The starting design is a 90-residue helical minibinder against profilin, an actin-binding protein, from the fungus Coemansia. Every structure and outcome below is computed, and none has been confirmed by experiment.

Target sequence: MSEDKSWQTYVDNNLVGSTYISEAAIYGIKGGLWAKSEHYDHEDDLFEAIKKGFSDSEFILATGLRVRGEKYMTLNADDQEMKFKCGGKGIICAKTVQAIIITFHTDEVQPGNANNALGVIADYLRSVGF

Starting binder: SRARRRRILEDAARRLLRRAEENPDEFIAALRRAGVDERALEFIARKLREGKLKYQQLYPLIMLAAPEEEKSDEGFLRFVEEFERRMRAQ

Predicted starting complex, target first:
Amino acid sequence: MSEDKSWQTYVDNNLVGSTYISEAAIYGIKGGLWAKSEHYDHEDDLFEAIKKGFSDSEFILATGLRVRGEKYMTLNADDQEMKFKCGGKGIICAKTVQAIIITFHTDEVQPGNANNALGVIADYLRSVGF
Amino acid sequence: SRARRRRILEDAARRLLRRAEENPDEFIAALRRAGVDERALEFIARKLREGKLKYQQLYPLIMLAAPEEEKSDEGFLRFVEEFERRMRAQ
């Protein structure tokens, strides 16, 4: 049952469904959208900036992100996780063996709750080779 | 509301984690009965044994391997209620 879980189910049930994440998308690590939440409509340049950030932390720490006309500052970045903030809302990204997961959270949640929800899914995927 | 939904699910998750920490073997058995596969069970069991599960992680983890018909708030809440009932009967 669980081994045949679709990437859309991961987005809808495990990420957005957790209540801490407002938008999410899963991309193949080399590019290509596997699934996204209903209102996730960001351009490919968001994915490309995040992908570059995972391989060049100095770049993303210095640059941050611009999303929907708003500047997000990088809070931290390494080769597996990155966190960004714009006031009380934010973006948390995880890289696994085969995927990059991008999540947004609103100011209605504590960022640590969104981080815990994404983190456990990313850890599971790493543990099974994805 | 989304905030009300969050509070309901958080309360259930906190109760579930407490019971799971008190009864780890029964929690794993309940997940197995609910259809969670062995790889996910091993992952969850390790996190539980190491004290690394947080209440915010239970909903996403249980939705990870639940049967499709149980992938809902109602399915999660039914699982919590049934587990609590079983633990009270012991």

Three binder helices form most of the interface. Helix 1 meets target Gly17, Thr19 and Tyr20 through Arg5, Arg6 and Glu10. Helix 3 lies against the target's C-terminal helix, where binder Phe43 makes contact and Lys47 forms a salt bridge with target Asp123. Helix 4, from Gln56 to Leu64, spans the target's N-terminal and C-terminal helices.

A script picks the swaps, all in the binder, and each trial is compared with the parent sequence, meaning the best design so far.

## Trial 1: positions 39, 63 and 68

If p.Arg39Val, p.Met63Ser and p.Glu68Tyr are applied, predicted binding stays about flat. In helix 3, valine only grazes target Val128, which Arg39 rests against. In helix 4, Ser63 trades methionine's contact with target Asn13 for a hydrogen bond from its backbone to target Lys5. Loop position 68 makes no lasting contact either way. These side chains seem to contribute little, though their effects could cancel.

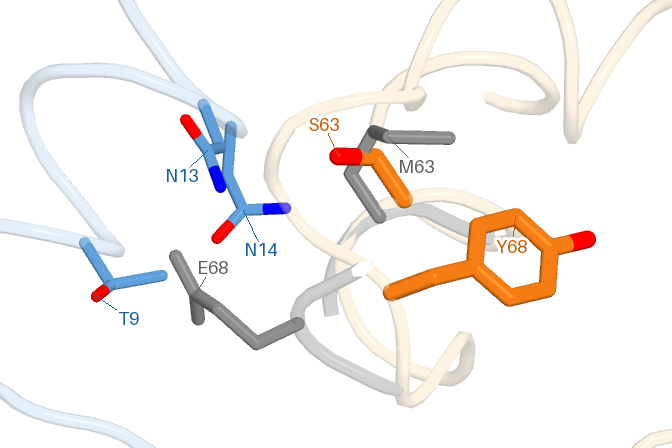
Swaps p.Met63Ser and p.Glu68Tyr with target Thr9, Asn13 and Asn14; in close-ups, old side chains are gray, new ones orange and target residues blue. The close-ups each come from a single predicted structure, whose polar contacts are dashed; the description keeps to bonds found in a majority of the models.

## Trial 2: position 39

The modelled interface with p.Arg39Lys is likely equal to that of the parent sequence. Lysine keeps the positive charge and the long aliphatic stem, and it leans on target Val128 as arginine does. Binder Arg6 loses touch with target Val109 at no apparent cost.

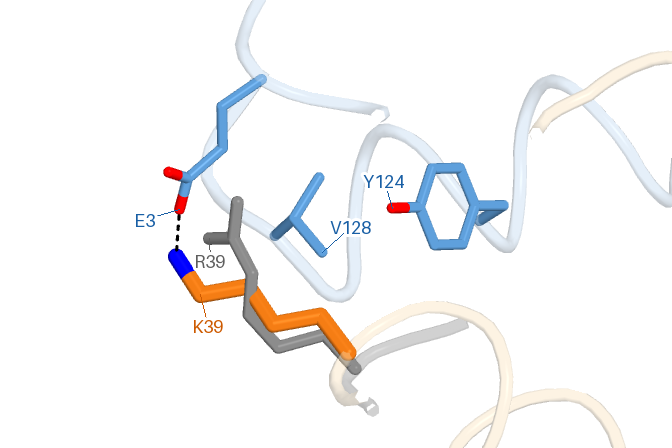
Swap p.Arg39Lys with target Glu3, Tyr124 and Val128.

## Trial 3: position 55

For p.Tyr55Arg, the predicted binding call is essentially unchanged. Tyr55, in helix 4, only brushes target Tyr20 and Asn113, and arginine finds no regular partner. The ring probably has little to lose at this edge of the site.

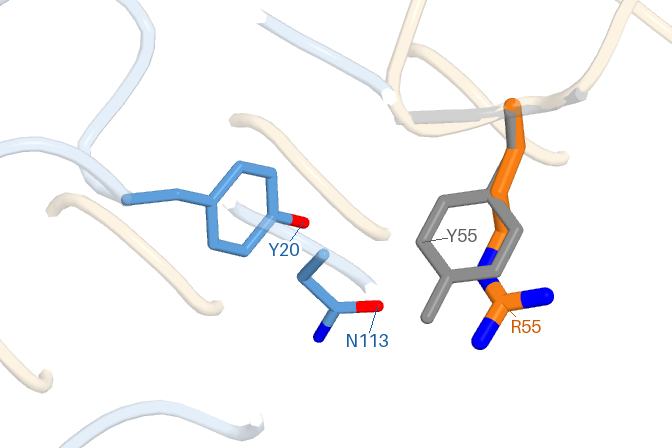
Swap p.Tyr55Arg with target Tyr20 and Asn113.

## Trial 4: positions 5, 54 and 60

When p.Arg5Lys, p.Lys54Tyr and p.Pro60Gln are introduced, the complex is predicted to be far weaker, with no reliable placement of the binder. In the parent sequence, Arg5 hydrogen-bonds to the backbone of target Gly17, and loop residue Lys54 skims target Asn116. Pro60 nestles among target Asn14, Ser18, Ala117 and Ile121. A longer, polar glutamine may fit that spot poorly, but the three swaps cannot be separated.

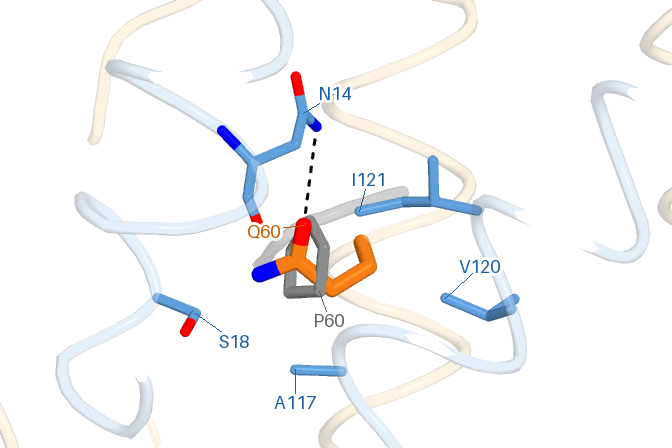
Swap p.Pro60Gln with target Asn14, Ser18, Ala117, Val120 and Ile121.

## Trial 5: positions 43, 59 and 63

If p.Phe43Ile, p.Tyr59Met and p.Met63Ser are applied, expected binding drops sharply and the docking becomes uncertain. Two rings disappear: Phe43, which covers target Val120, Asp123, Tyr124 and Ser127, and Tyr59 in helix 4, which lies on target Gly17 and Ser18. Ser63 is tolerated in trial 1, so suspicion falls on the aromatic positions.

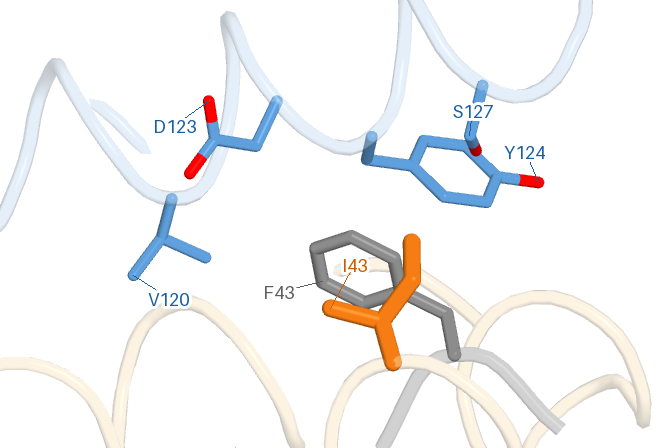
Swap p.Phe43Ile with target Val120, Asp123, Tyr124 and Ser127.

## Trial 6: positions 39, 56 and 57

The modelled interface with p.Arg39Phe, p.Gln56Lys and p.Gln57Glu is likely far worse than that of the parent sequence, and no dependable pose emerges. Gln56 hydrogen-bonds to target Asn113, and Gln57 to the backbone of target Asn116. A neutral amide can both donate and accept hydrogen bonds, whereas lysine only donates and glutamate only accepts. That mismatch is a plausible cause, though the new ring at 39 may contribute.

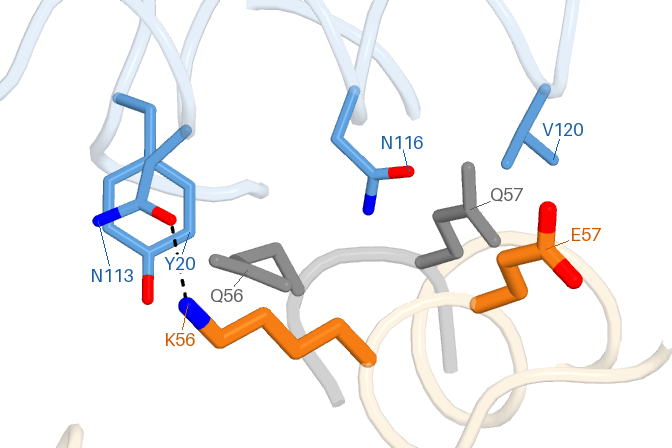
Swaps p.Gln56Lys and p.Gln57Glu with target Tyr20, Asn113, Asn116 and Val120.

## Trial 7: positions 2, 5 and 10

For p.Arg2Lys, p.Arg5Met and p.Glu10Arg, the predicted binding call is greatly weakened, with the binder's position unresolved. All three sit in helix 1, where Arg2 barely reaches target Ser22. Methionine cannot reproduce the Arg5 hydrogen bond to target Gly17, and arginine reverses the charge of Glu10, the partner of target Tyr20. Any of these could be responsible.

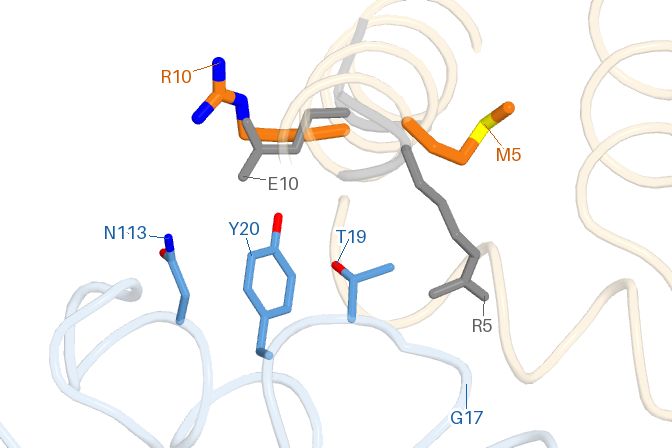
Swaps p.Glu10Arg and p.Arg5Met, laid onto the earlier design's pose, with target Gly17, Thr19, Tyr20 and Asn113.

## Trial 8: position 43

When p.Phe43Gln is introduced, the complex is predicted to be far weaker and has no trustworthy arrangement. This time a single swap is responsible. Phenylalanine lays a broad nonpolar face on the target helix around Val120 and Tyr124, and a flexible, polar glutamine presumably cannot cover the same patch.

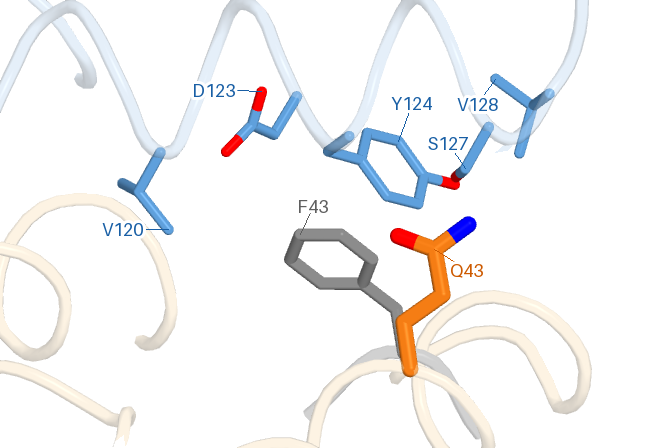
Swap p.Phe43Gln, laid onto the earlier design's pose, with target Val120, Asp123, Tyr124, Ser127 and Val128.

## Trial 9: position 73

If p.Asp73Pro is applied, predicted binding goes up. The contacts do not explain it: neither residue holds a contact with the target, and binder Arg5 even loses its hydrogen bond to target Gly17. Position 73 lies at the beginning of helix 5, where proline might steady the backbone. This variant becomes the parent sequence.

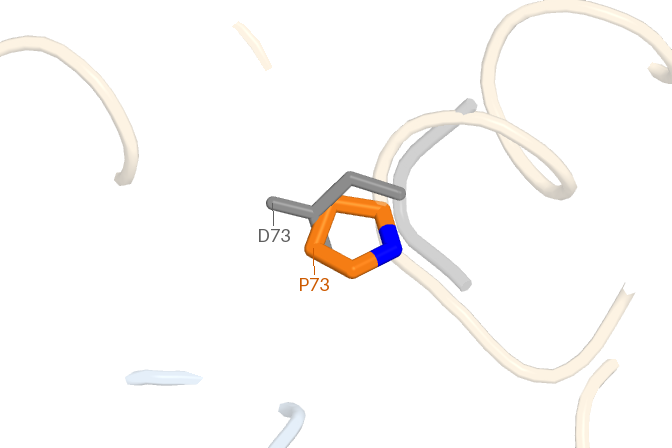
Swap p.Asp73Pro, with no target residue close enough to be drawn.

## Trial 10: position 57

The modelled interface with p.Gln57Gly is likely worse than that of the parent sequence. Gln57 hydrogen-bonds to the backbone of target Asn116 and presses against target Val120, while glycine hardly meets Val120 at all. In this background, nothing appears to make up for the missing side chain.

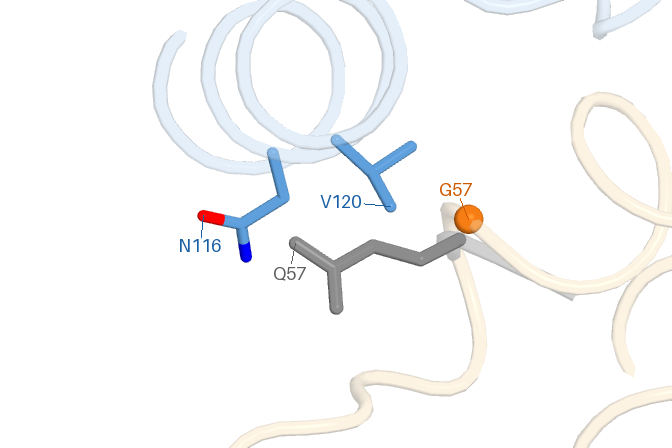
Swap p.Gln57Gly with target Asn116 and Val120.

## Trial 11: positions 43, 54 and 57

For p.Phe43Glu, p.Lys54Thr and p.Gln57Arg, the predicted binding call is greatly weakened, without a credible pose. Lys54 and Gln57 both touch target Asn116 in the parent sequence, and those contacts may suffer. Glu43 is the likeliest culprit given trial 8, since it removes the ring and puts a negative charge near target Asp123.

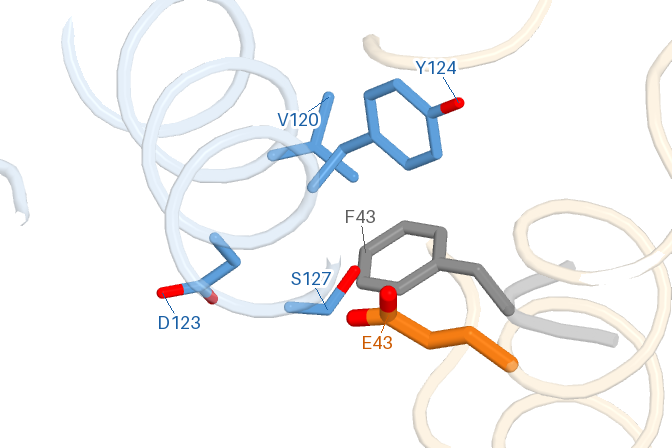
Swap p.Phe43Glu, laid onto the earlier design's pose, with target Val120, Asp123, Tyr124 and Ser127.

## Trial 12: positions 6, 40 and 63

When p.Arg6Met, p.Ala40Leu and p.Met63Tyr are introduced, the complex is predicted to be far weaker, and its geometry is uncertain. Arg6 hydrogen-bonds to the backbone of target Thr19, which a methionine side chain cannot match. The other swaps add bulk where Ala40 meets target Tyr124 and Met63 meets target Asn13. Lost bonding and crowding are both possible causes.

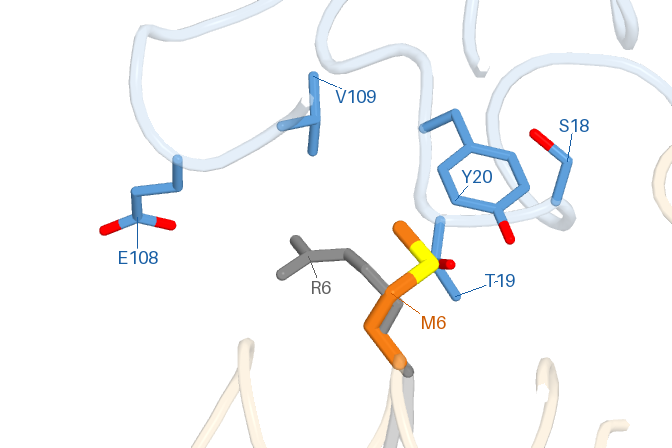
Swap p.Arg6Met, laid onto the earlier design's pose, with target Ser18, Thr19, Tyr20, Glu108 and Val109.

## Trial 13: positions 10, 40 and 64

If p.Glu10Asp, p.Ala40Leu and p.Leu64Val are applied, expected binding goes down. Asp10 keeps the hydrogen bond to target Tyr20, and Leu40 still touches target Tyr124. Val64, in helix 4, contacts target Lys5 and Tyr10 but no longer reaches target Ile121 or Tyr124, so its shorter side chain may leave a gap. Binder Lys54 and Gln56 also give up interactions with target Asn116, and no one swap can be blamed.

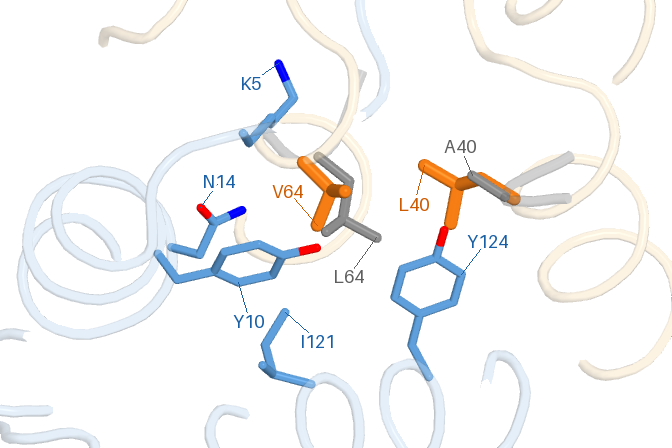
Swaps p.Leu64Val and p.Ala40Leu with target Lys5, Tyr10, Asn14, Ile121 and Tyr124.

## Trial 14: position 43

The modelled interface with p.Phe43Leu is likely worse than that of the parent sequence. Leucine keeps target Tyr124 but loses target Val120, Asp123 and Ser127. A new hydrogen bond from binder Asp37 to target Tyr124 does not compensate. The setback is milder than with glutamine, suggesting that hydrophobicity helps and the ring's breadth adds more.

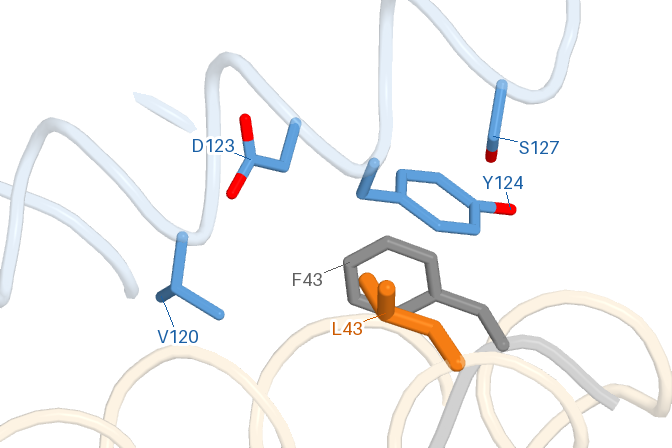
Swap p.Phe43Leu with target Val120, Asp123, Tyr124 and Ser127.

## Trial 15: positions 8, 41 and 57

For p.Ile8Glu, p.Leu41Ile and p.Gln57Gly, the predicted binding call is improved. Positions 8 and 41, in helices 1 and 3, have no sustained target contact before or after, and Gly57 again forfeits the bond to target Asn116. Its neighbours gain contacts, however: Lys54 with target Val120, Gln56 with target Ala117, and Leu61 with target Ile121. Meanwhile Phe43 slips off target Val120, and Pro60 off target Ala117.

Glycine alone is unfavorable in trial 10, so the gain depends on one or both of the other swaps, perhaps through a shift in how the helices settle. All three carry forward into the new parent sequence.

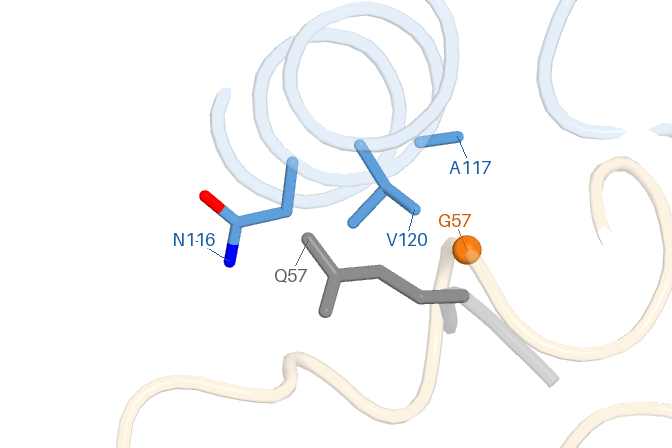
Swap p.Gln57Gly with target Asn116, Ala117 and Val120.

## Trial 16: position 59

When p.Tyr59Asp is introduced, the complex is predicted to be far weaker. Tyr59 now hydrogen-bonds to target Asn14 and the backbone of target Asn13, while resting against target Asn14 and Ser18. Aspartate makes only a glancing contact with Ser18. The site seems to need both the reach of the ring and its polar tip.

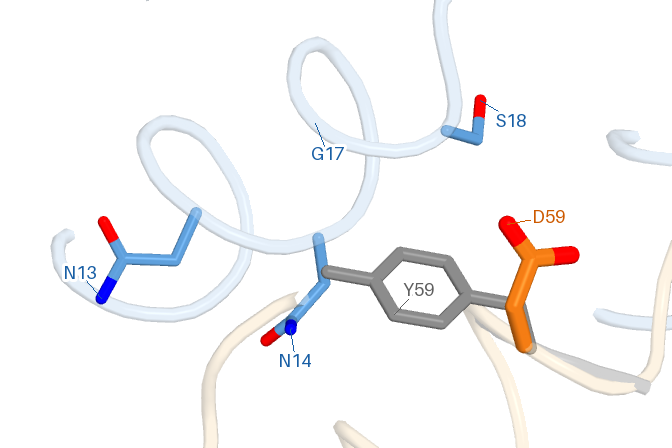
Swap p.Tyr59Asp with target Asn13, Asn14, Gly17 and Ser18.

## Trial 17: positions 40, 43 and 57

If p.Ala40Val, p.Phe43Tyr and p.Gly57Tyr are applied, predicted binding falls steeply, leaving no convincing pose. Each swap enlarges a residue facing the target's C-terminal helix: Ala40 and Phe43 at target Tyr124, and Gly57 near target Ala117 and Val120. Crowding is a reasonable guess, but tyrosine at 43 is not tested alone.

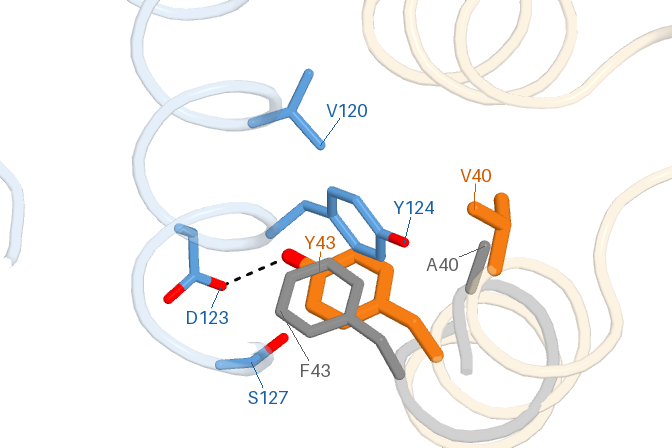
Swaps p.Phe43Tyr and p.Ala40Val with target Val120, Asp123, Tyr124 and Ser127.

## Trial 18: position 2

The modelled interface with p.Arg2Thr is likely equal to that of the parent sequence. Arg2 now hydrogen-bonds to the backbone of target Val16 and Ile21. Threonine loses those bonds and keeps only the contact with target Thr19. Bonds from an exposed helix tip may be worth little because water competes for them.

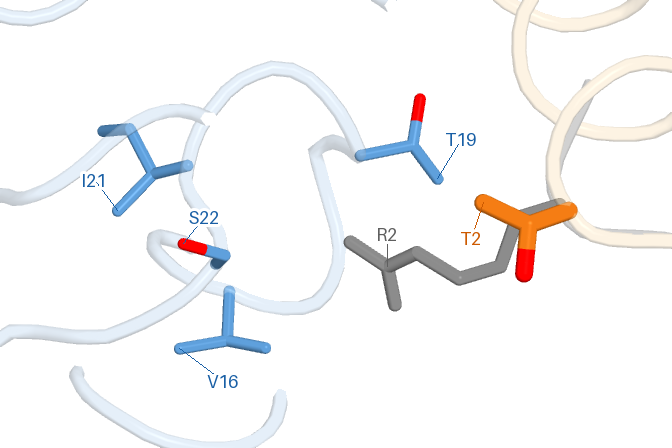
Swap p.Arg2Thr with target Val16, Thr19, Ile21 and Ser22.

## Trial 19: position 2

For p.Arg2Ser, the predicted binding call is about unchanged. Serine gives up even the contact with target Thr19, and binder Arg6 loses target Tyr20 and Val109. As with threonine, the interface appears not to depend on this side chain.

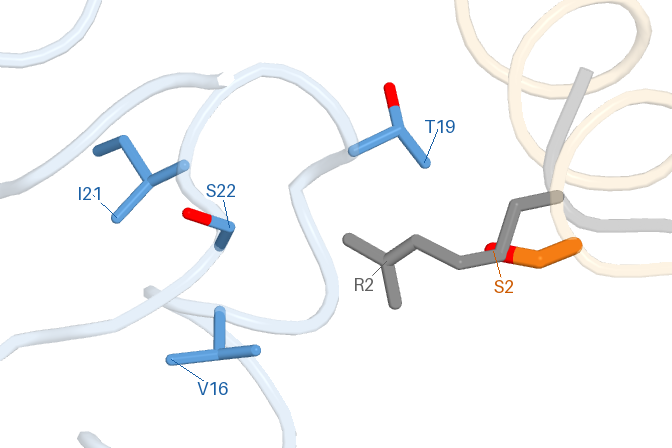
Swap p.Arg2Ser with target Val16, Thr19, Ile21 and Ser22.

## The final design and what the target wants

The best design comes from trial 15 and carries p.Ile8Glu, p.Leu41Ile, p.Gln57Gly and p.Asp73Pro. Its interface is modelled with confidence, and it is predicted to bind far better than the start.

Final binder: SRARRRRELEDAARRLLRRAEENPDEFIAALRRAGVDERAIEFIARKLREGKLKYQGLYPLIMLAAPEEEKSPEGFLRFVEEFERRMRAQ

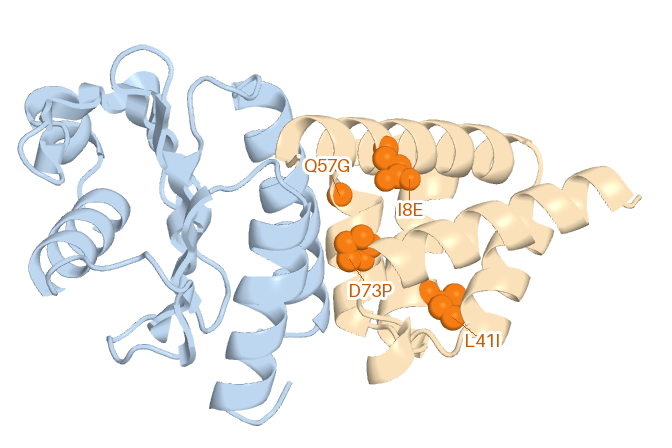
The whole final complex, with the target pale blue, the binder pale orange and side chains that differ from the start as orange spheres.

The predictions most clearly favor two binder aromatics: Phe43 across target Asp123, Tyr124 and Ser127, and Tyr59 reaching target Asn13 and Asn14. Around them, Pro60, Leu61 and Leu64 supply nonpolar surface for target Tyr10, Val120, Ile121 and Tyr124. Polar contacts complete the site, with Gln56 at target Asn113 and Asn116, Arg6 at target Thr19 and Glu108, Glu10 at target Tyr20, and Lys47 at target Asp123. None of these supporting residues is swapped alone, so the case for keeping them is less direct.

Binder positions 2, 39 and 55 tolerate the single swaps tried. Proline is favored at 73, away from the interface, while glycine at 57 is favored only alongside the swaps at 8 and 41. The predictions argue against smaller or polar replacements for Phe43, against aspartate at 59, and against adding bulk at several points along the target's C-terminal helix at once.